Side-chain requirements of a nanobody against a fungal TUDOR domain protein

A binder to this site on the hypervirulence associated protein TUDOR domain-containing protein, from Dikarya, has to accommodate charge, nonpolar surface and exposed backbone within a small area. Acidic side chains lie beside a patch of leucine and valine, while a neighboring strand presents an arginine, histidines and a tryptophan. Covering the nonpolar parts displaces water from the polar groups around them, which then need new partners. All structures and binding outcomes described here are computed, and none has been measured.

The target sequence is: MPASDSKIEDKHGEPINVGDTVAMKSHGGRQYGEVVDLLTTKEQTDEVGAKNPPKVLYDTQTGHRVWHNPGALVHGTDPTK

The starting nanobody is: QVQLQESGGGLVQPGGSLRLSCAASGRILSRYQSSWFRQAPGKEREFVATAIWGSGRTFYADSVQGRFTVSRDNAKNTVYLQMNSLKPEDTAVYYCAIGQPGEYGPSYQYWGQGTQVTVSS

Backbone model:
């Protein structure tokens, strides 16, 4: 078995990979965009000011690089699905 | 720590071009983003363009789309802003900034001192 057993899955249990489109509700609507990294270690999350790996790092439709917990995300651009 | 220094500003006629550089004195982490801002006299600082380290993605304010191009040279640790078809309205001090990713958007932790661009006949 591959050494990487970490399960990085969206709200519905779908695996999240770099290049996927993910979405989450935000304070003013929704944030969606392309996953650019999976932050699985404390060193990685510390680097971006986040806590408690894992985090999903993605680039939003508004040109912002953000991070969120995998379980808060859904695949696609509509976070209500 | 990262220190940023802009250069390449100056006086140019309308329709002209300038290329701004932003040299970083420290390592820019690949998860961070580089952005250009500008501030004209009596106005608030406004967003111009972003280059996202690591992915090569770029994003532009509507007012400069199609005229400005942001790029990077990782070997020189430098971000560029190519400004074409310059207009008097582009007159401002241009700042380079580096943003740490966050939950809702970047936190711009590092700023240069700015370089003046003046577009006047």

Residues are numbered sequentially along each chain, without an antibody numbering scheme. In the starting complex, binder R31 in CDR1 pairs with target D37 and E47, CDR2 lies against target D59 and R65, and CDR3 runs from target V48 to W67 and H68. Each variant is made from and compared with the current lead, initially this starting design.

The variant T50N/P106Y sends computed binding sharply down. In the current lead, binder T50 in CDR2 only grazes target G63, and binder P106 in CDR3 rests on target H64. The variant has no reliable bound arrangement from which to read new contacts. Exchanging a rigid proline for a large aromatic residue may disturb the loop, but the two mutations cannot be separated.

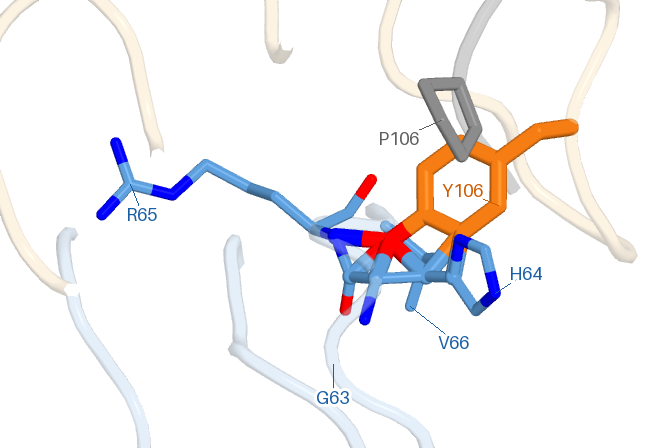
Binder mutation P106Y is shown with the old side chain in gray, the new one in orange, and target G63, H64, R65 and V66 in blue. Dashes in these pictures mark polar contacts in a single prediction; only those that persist from model to model count as bonds in the text.

With S55T, computed binding is essentially unchanged. Binder S55 in CDR2 hydrogen bonds to target R65, whereas the threonine makes only glancing contact with target V36, D59 and R65. The serine's hydrogen bond therefore appears dispensable, although the mutation is not adopted.

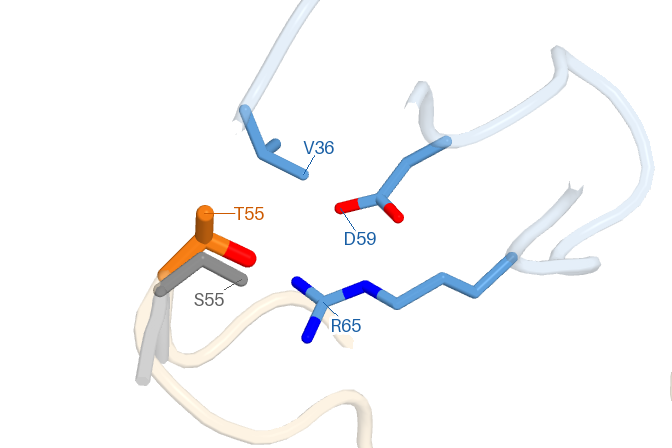
Binder mutation S55T is shown with target V36, D59 and R65.

E103L is neutral in silico and is not retained. Binder E103 in CDR3 lies against target W67 and H68, with backbone hydrogen bonds to target Q31 and H68. Leucine keeps the packing and the bond to H68, which suggests that the negative charge contributes little.

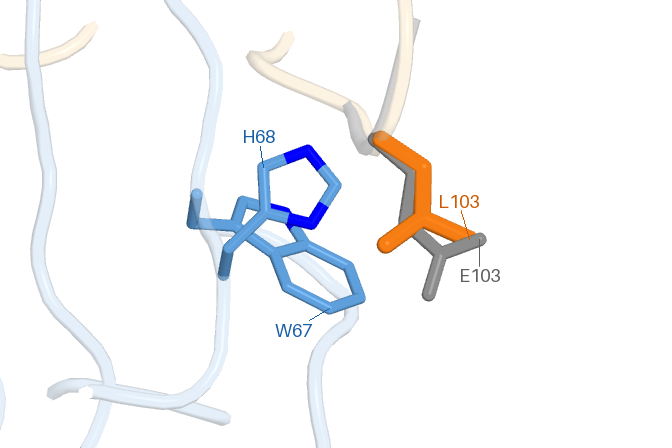
Binder mutation E103L is shown beside target W67 and H68.

P101L is computed to be strongly unfavorable. Binder P101 in CDR3 sits among target V48, L57 and R65, and its backbone hydrogen bonds to target W67. The leucine variant cannot be placed with confidence. Since leucine is also nonpolar, the position probably depends on the compact shape of proline or on its restraint of the backbone.

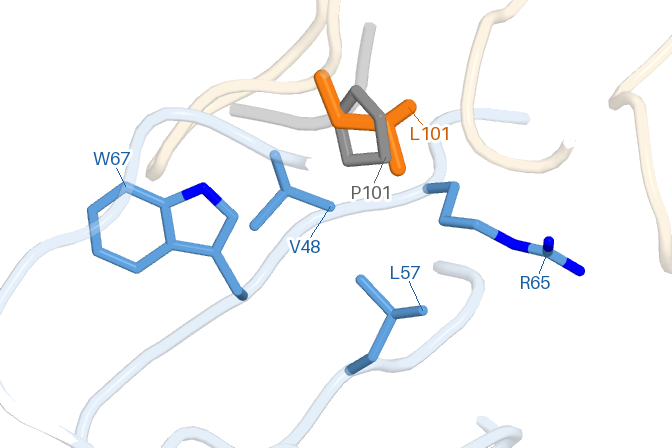
Binder mutation P101L is shown among target V48, L57, R65 and W67.

The combination R31N/Q33W/P106S underperforms by a wide margin in silico. Besides its salt bridges, binder R31 lies along target L39, V48 and L57, while binder Q33 hydrogen bonds to the backbone of target G63 and R65. No dependable complex emerges for the variant. Asparagine lacks the reach and charge of arginine, tryptophan cannot reproduce the glutamine amide, and serine frees the loop beside target H64, so any of the three could contribute.

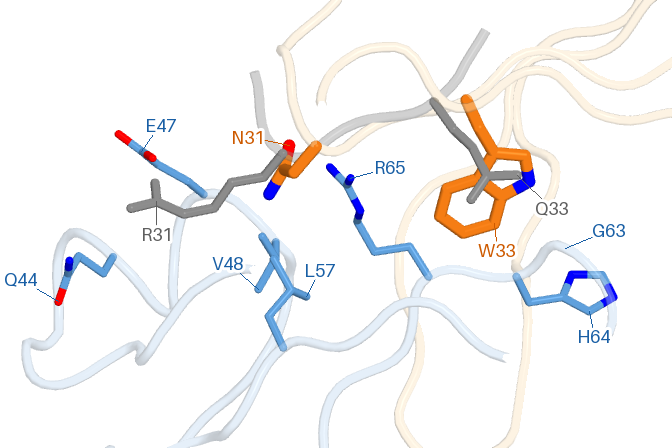
Binder mutations R31N and Q33W are shown with target residues including E47, V48, G63 and R65.

For R31G/Y32W/F59Q, computed binding goes down steeply. Glycine removes the whole binder R31 side chain, tryptophan replaces a tyrosine that hydrogen bonds to the backbone of target E47, and glutamine replaces a ring lying on target T62 and G63. With CDR1 and CDR2 altered together and the resulting pose uncertain, the loss cannot be assigned to one mutation.

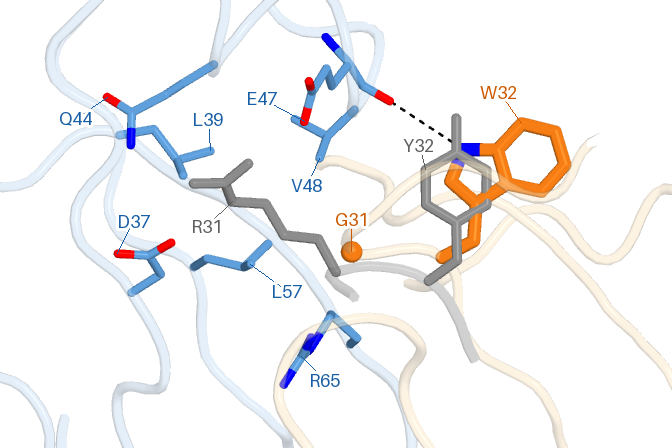
Binder mutations R31G and Y32W are shown with target residues including D37, E47, V48 and R65.

P101A is computed to be unfavorable. Alanine offers less surface than proline to target V48, L57 and R65 and leaves the backbone freer, and the variant has no well-defined placement. The penalty is smaller than with leucine, but its presence implies that excess bulk is not the only problem at this position.

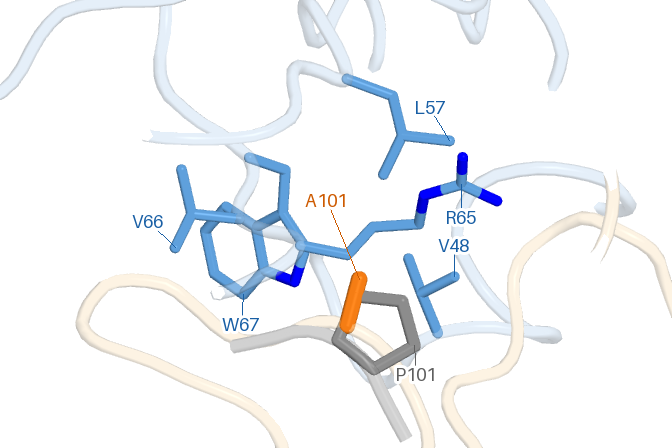
Binder mutation P101A is shown with target V48, L57, R65, V66 and W67.

The CDR3 variant E103R/Y104W/G105L performs about level with the current lead in silico and is set aside. Binder R103 still lies on target W67. Binder Y104 had packed against and hydrogen bonded to target H27, whereas W104 meets target M24, S26, Q31 and H68. Binder L105 turns the glycine's light touch on target H64 into packing, while binder R57 loses its packing on target E34. The added contacts bring no net predicted benefit, for reasons the structure does not reveal.

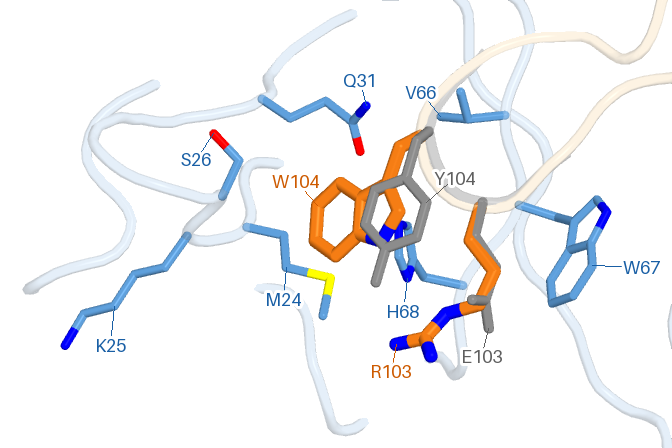
Binder mutations Y104W and E103R are shown with target residues including M24, S26, Q31, W67 and H68.

With W53M/G102T, computed binding goes up, and this variant becomes the current lead. Both positions use their backbones before and after, binder residue 53 bonding to target R65 and binder residue 102 to the backbone of target W67. The differences lie nearby: binder R31 gains contact with target Q44, binder Q100 bonds to the backbone of target V48, and binder P101 settles against target W67, although binder E103 loses its bond to target Q31. Threonine may steady CDR3 by replacing a flexible glycine, but a contribution from the methionine cannot be excluded.

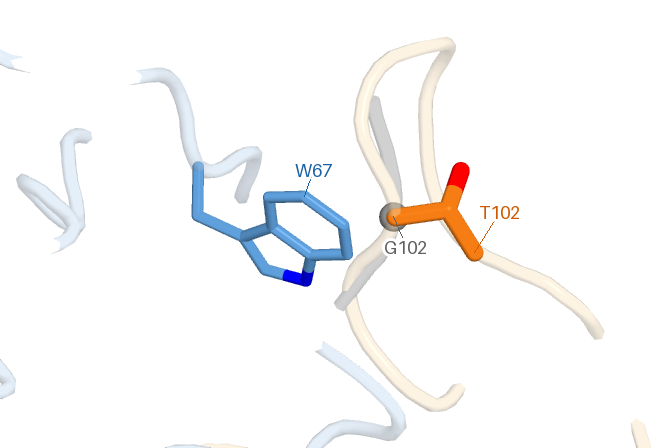
Binder mutation G102T is shown next to target W67.

R31G alone causes a large fall in computed binding. The binder arginine forms salt bridges with target D37 and E47 and lies against target L39, Q44, V48 and L57; without it, no credible complex is predicted. This isolates the importance of a side chain that seems well matched to the site, with a hydrocarbon stem for the nonpolar patch and a cationic tip for the acids.

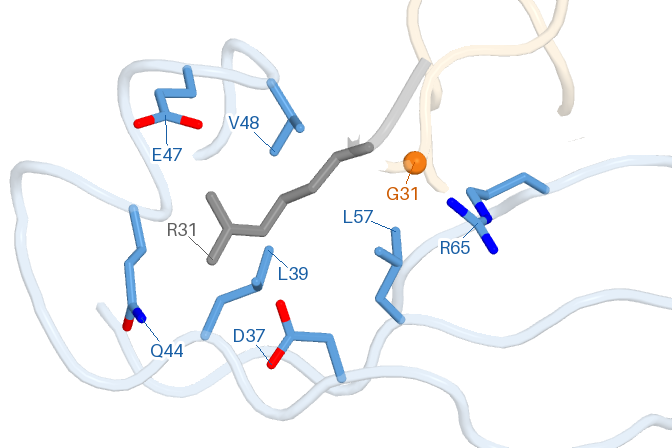
Binder mutation R31G, laid onto the earlier design's pose, is shown with target residues including D37, L39, E47 and L57.

P101Y severely underperforms in silico. Binder P101 now touches target W67 as well as V48, L57 and R65, and the tyrosine variant finds no convincing pose. A large aromatic ring probably cannot fit this space, in keeping with the preference for proline over both leucine and alanine.

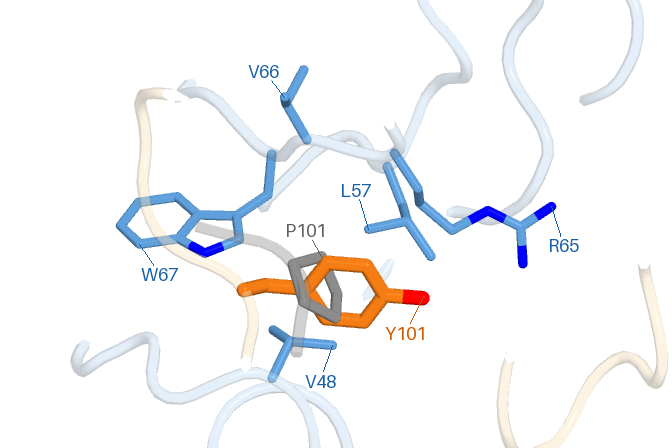
Binder mutation P101Y is shown among target V48, L57, R65, V66 and W67.

Y104E leaves computed binding about where it was, and the current lead stands. In this background binder Y104 only brushes target V66, and glutamate is similarly loose beside target Q31, H64 and V66. Tolerance of so different a side chain suggests a peripheral position.

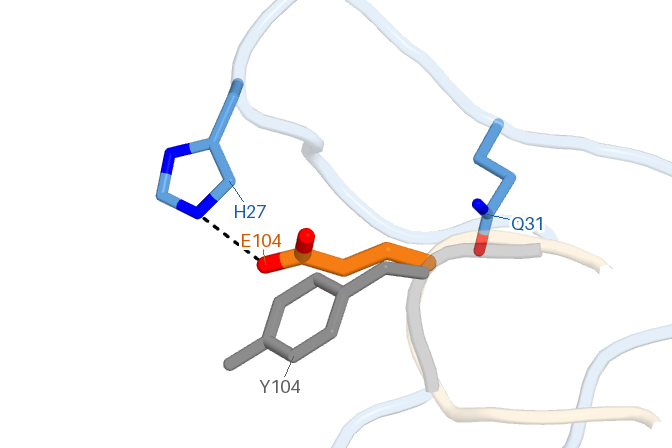
Binder mutation Y104E is shown with target H27 and Q31.

The pair R31K/Q33T is computed to be highly unfavorable. The variant has no trustworthy pose, so only the original contacts offer an explanation. Lysine keeps the charge but lacks the broad guanidinium group with which binder R31 engages target D37 and E47. Threonine may be too short to reach the backbone of target G63 and R65 as binder Q33 does. Either change, or both, could be responsible.

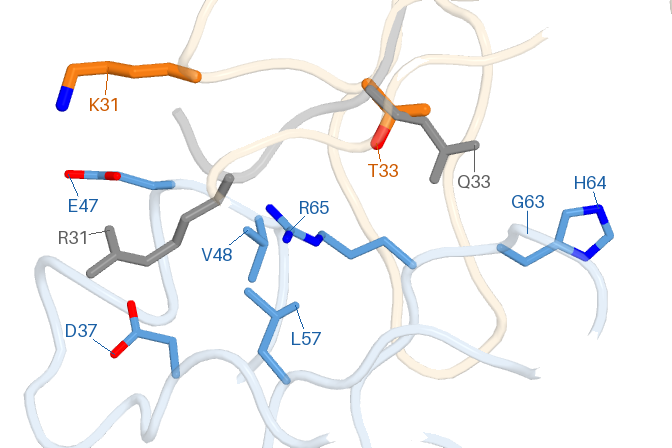
Binder mutations R31K and Q33T, laid onto the earlier design's pose, are shown with target residues including D37, E47, G63 and R65.

After P106A, computed binding goes down. The binder proline rests against target H64, which alanine scarcely reaches. Contacts between binder R31 and target Q44, and between binder P101 and target W67, also disappear, so the proline may help seat the binder beyond its immediate neighborhood.

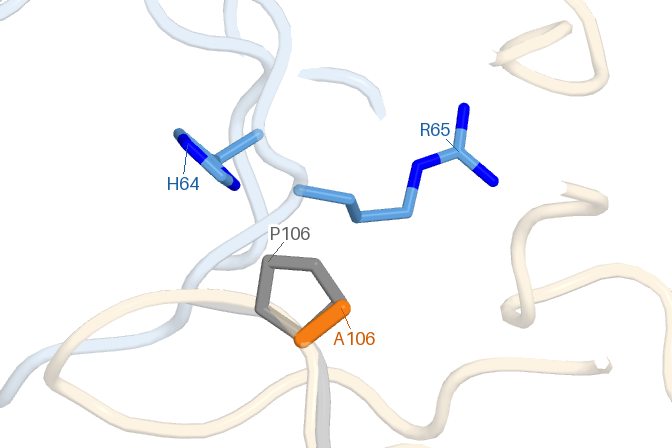
Binder mutation P106A is shown beside target H64 and R65.

I52F outperforms the current lead in silico and is carried forward. Binder I52 in CDR2 contacts target D59 and R65, and phenylalanine extends this coverage to target G63 and H64. Hydrogen bonds to target R65 also appear from binder S55 and from the backbones of binder R31 and Y32. The flat ring plausibly fills space along the strand and helps hold the target arginine among its partners.

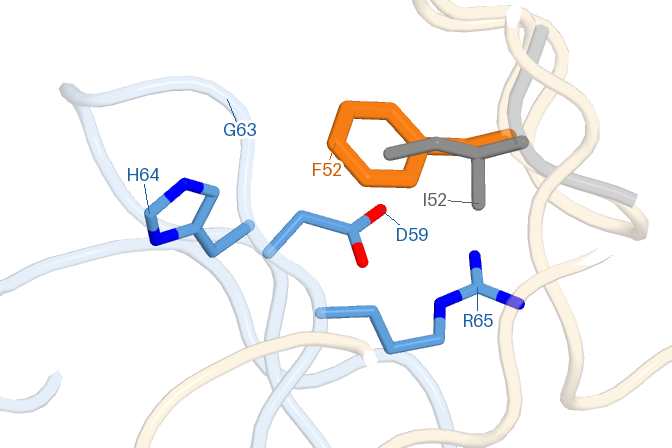
Binder mutation I52F is shown with target D59, G63, H64 and R65.

F59L lowers computed binding. Binder F59 covers target T62 and G63, whereas leucine retains only G63, and the bond from binder S55 to target R65 is lost. Because glycine leaves the target backbone exposed, a flat aromatic face probably fits here better than a branched aliphatic group.

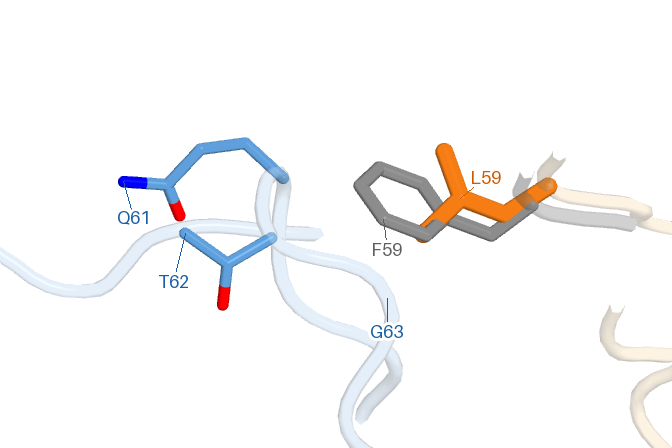
Binder mutation F59L is shown with target Q61, T62 and G63.

R31L/R57Y/F59S falls far below the current lead in silico. Binder L31 still contacts target L39, V48 and L57 but cannot form the salt bridges to target D37 and E47. Binder Y57 gives up those to target E34 and D59, and binder S59 hardly meets target T62 and G63. Binder S30 and S55 also lose bonds to target R65, and a new salt bridge from binder R27 to target E47 does not compensate. Lost charge pairing is a likely cause, though it is confounded with removal of the phenylalanine.

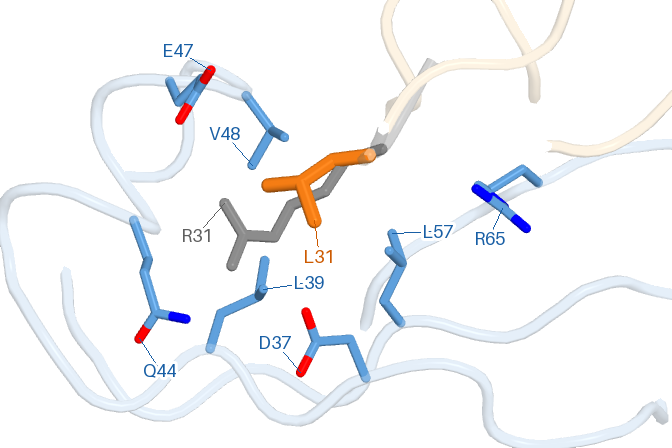
Binder mutation R31L is shown with target residues including D37, L39, E47, V48 and L57.

S55T/G56D/Y104E is computed to be favorable and becomes the current lead. Binder T55 trades the serine's hydrogen bonds to target D59 and R65 for packing against target V36. Binder residue 56 has no persistent target contact as either glycine or aspartate, and binder residue 104 still only skims target H64 and V66. S55T and Y104E were each neutral in earlier backgrounds, so the gain could reflect G56D, the combination or the changed surroundings. The contacts do not settle which.

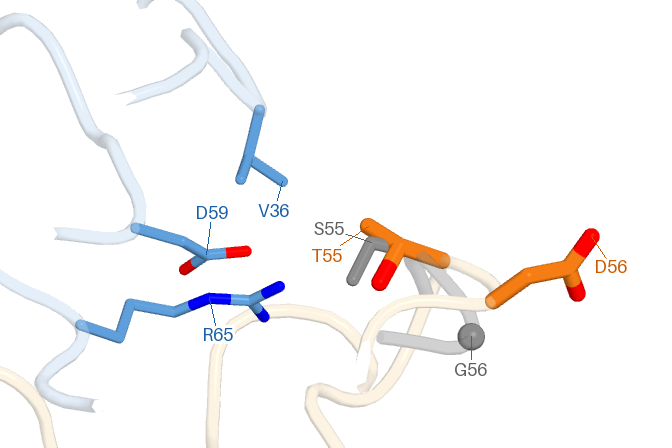
Binder mutations S55T and G56D are shown with target V36, D59 and R65.

With R31K/P101L, computed binding drops greatly. Binder R31 and P101 both lie against target V48 and L57, so the variant alters that patch's partners in CDR1 and CDR3 at once, and no reliable complex results. P101L was already very unfavorable alone, which leaves the separate cost of lysine unknown.

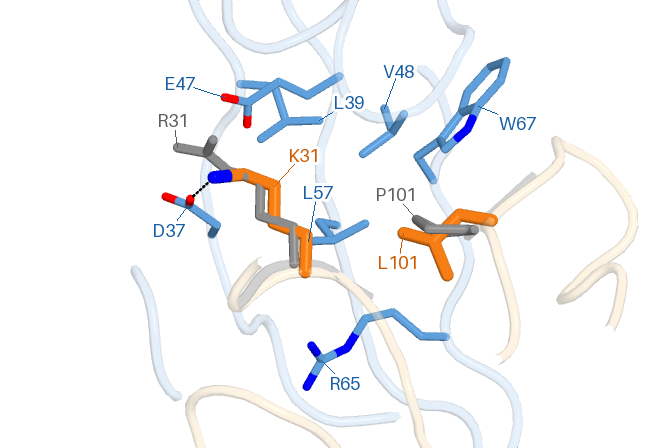
Binder mutations R31K and P101L are shown with target residues including D37, E47, V48, L57 and W67.

The best design overall carries I52F/W53M/S55T/G56D/G102T/Y104E. It far outperforms the starting nanobody in silico, and its interface is predicted with confidence.

Its sequence is: QVQLQESGGGLVQPGGSLRLSCAASGRILSRYQSSWFRQAPGKEREFVATAFMGTDRTFYADSVQGRFTVSRDNAKNTVYLQMNSLKPEDTAVYYCAIGQPTEEGPSYQYWGQGTQVTVSS

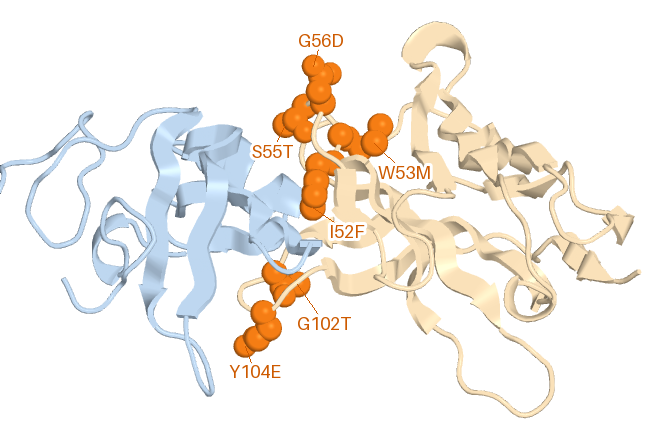
The whole final complex is shown with the target in pale blue, the binder in pale orange, and side chains that differ from the start as orange spheres.

The predictions favor a binder that covers target V48 and L57 with arginine at position 31 and proline at position 101, the arginine also pairing with target D37 and E47. They favor phenylalanine at binder positions 52 and 59, along the target surface from D59 to R65, and proline at binder position 106 against target H64. Binder Q33, which bonds to the target backbone, and binder R57, which pairs with target E34 and D59, seem worth preserving, although neither was changed alone. Backbone hydrogen bonds to target R65 and W67 complete this core, with binder M53 and T102 favored as a pair.

Binder positions 55, 103 and 104 appear more tolerant, and T55, D56 and E104 are favored as a group, but extra bulk across binder positions 103 to 105 brings no predicted gain. The changes that the predictions discourage are removing the binder R31 side chain, replacing binder P101 with either a smaller or a larger residue, and giving up the rings of binder F59 or P106.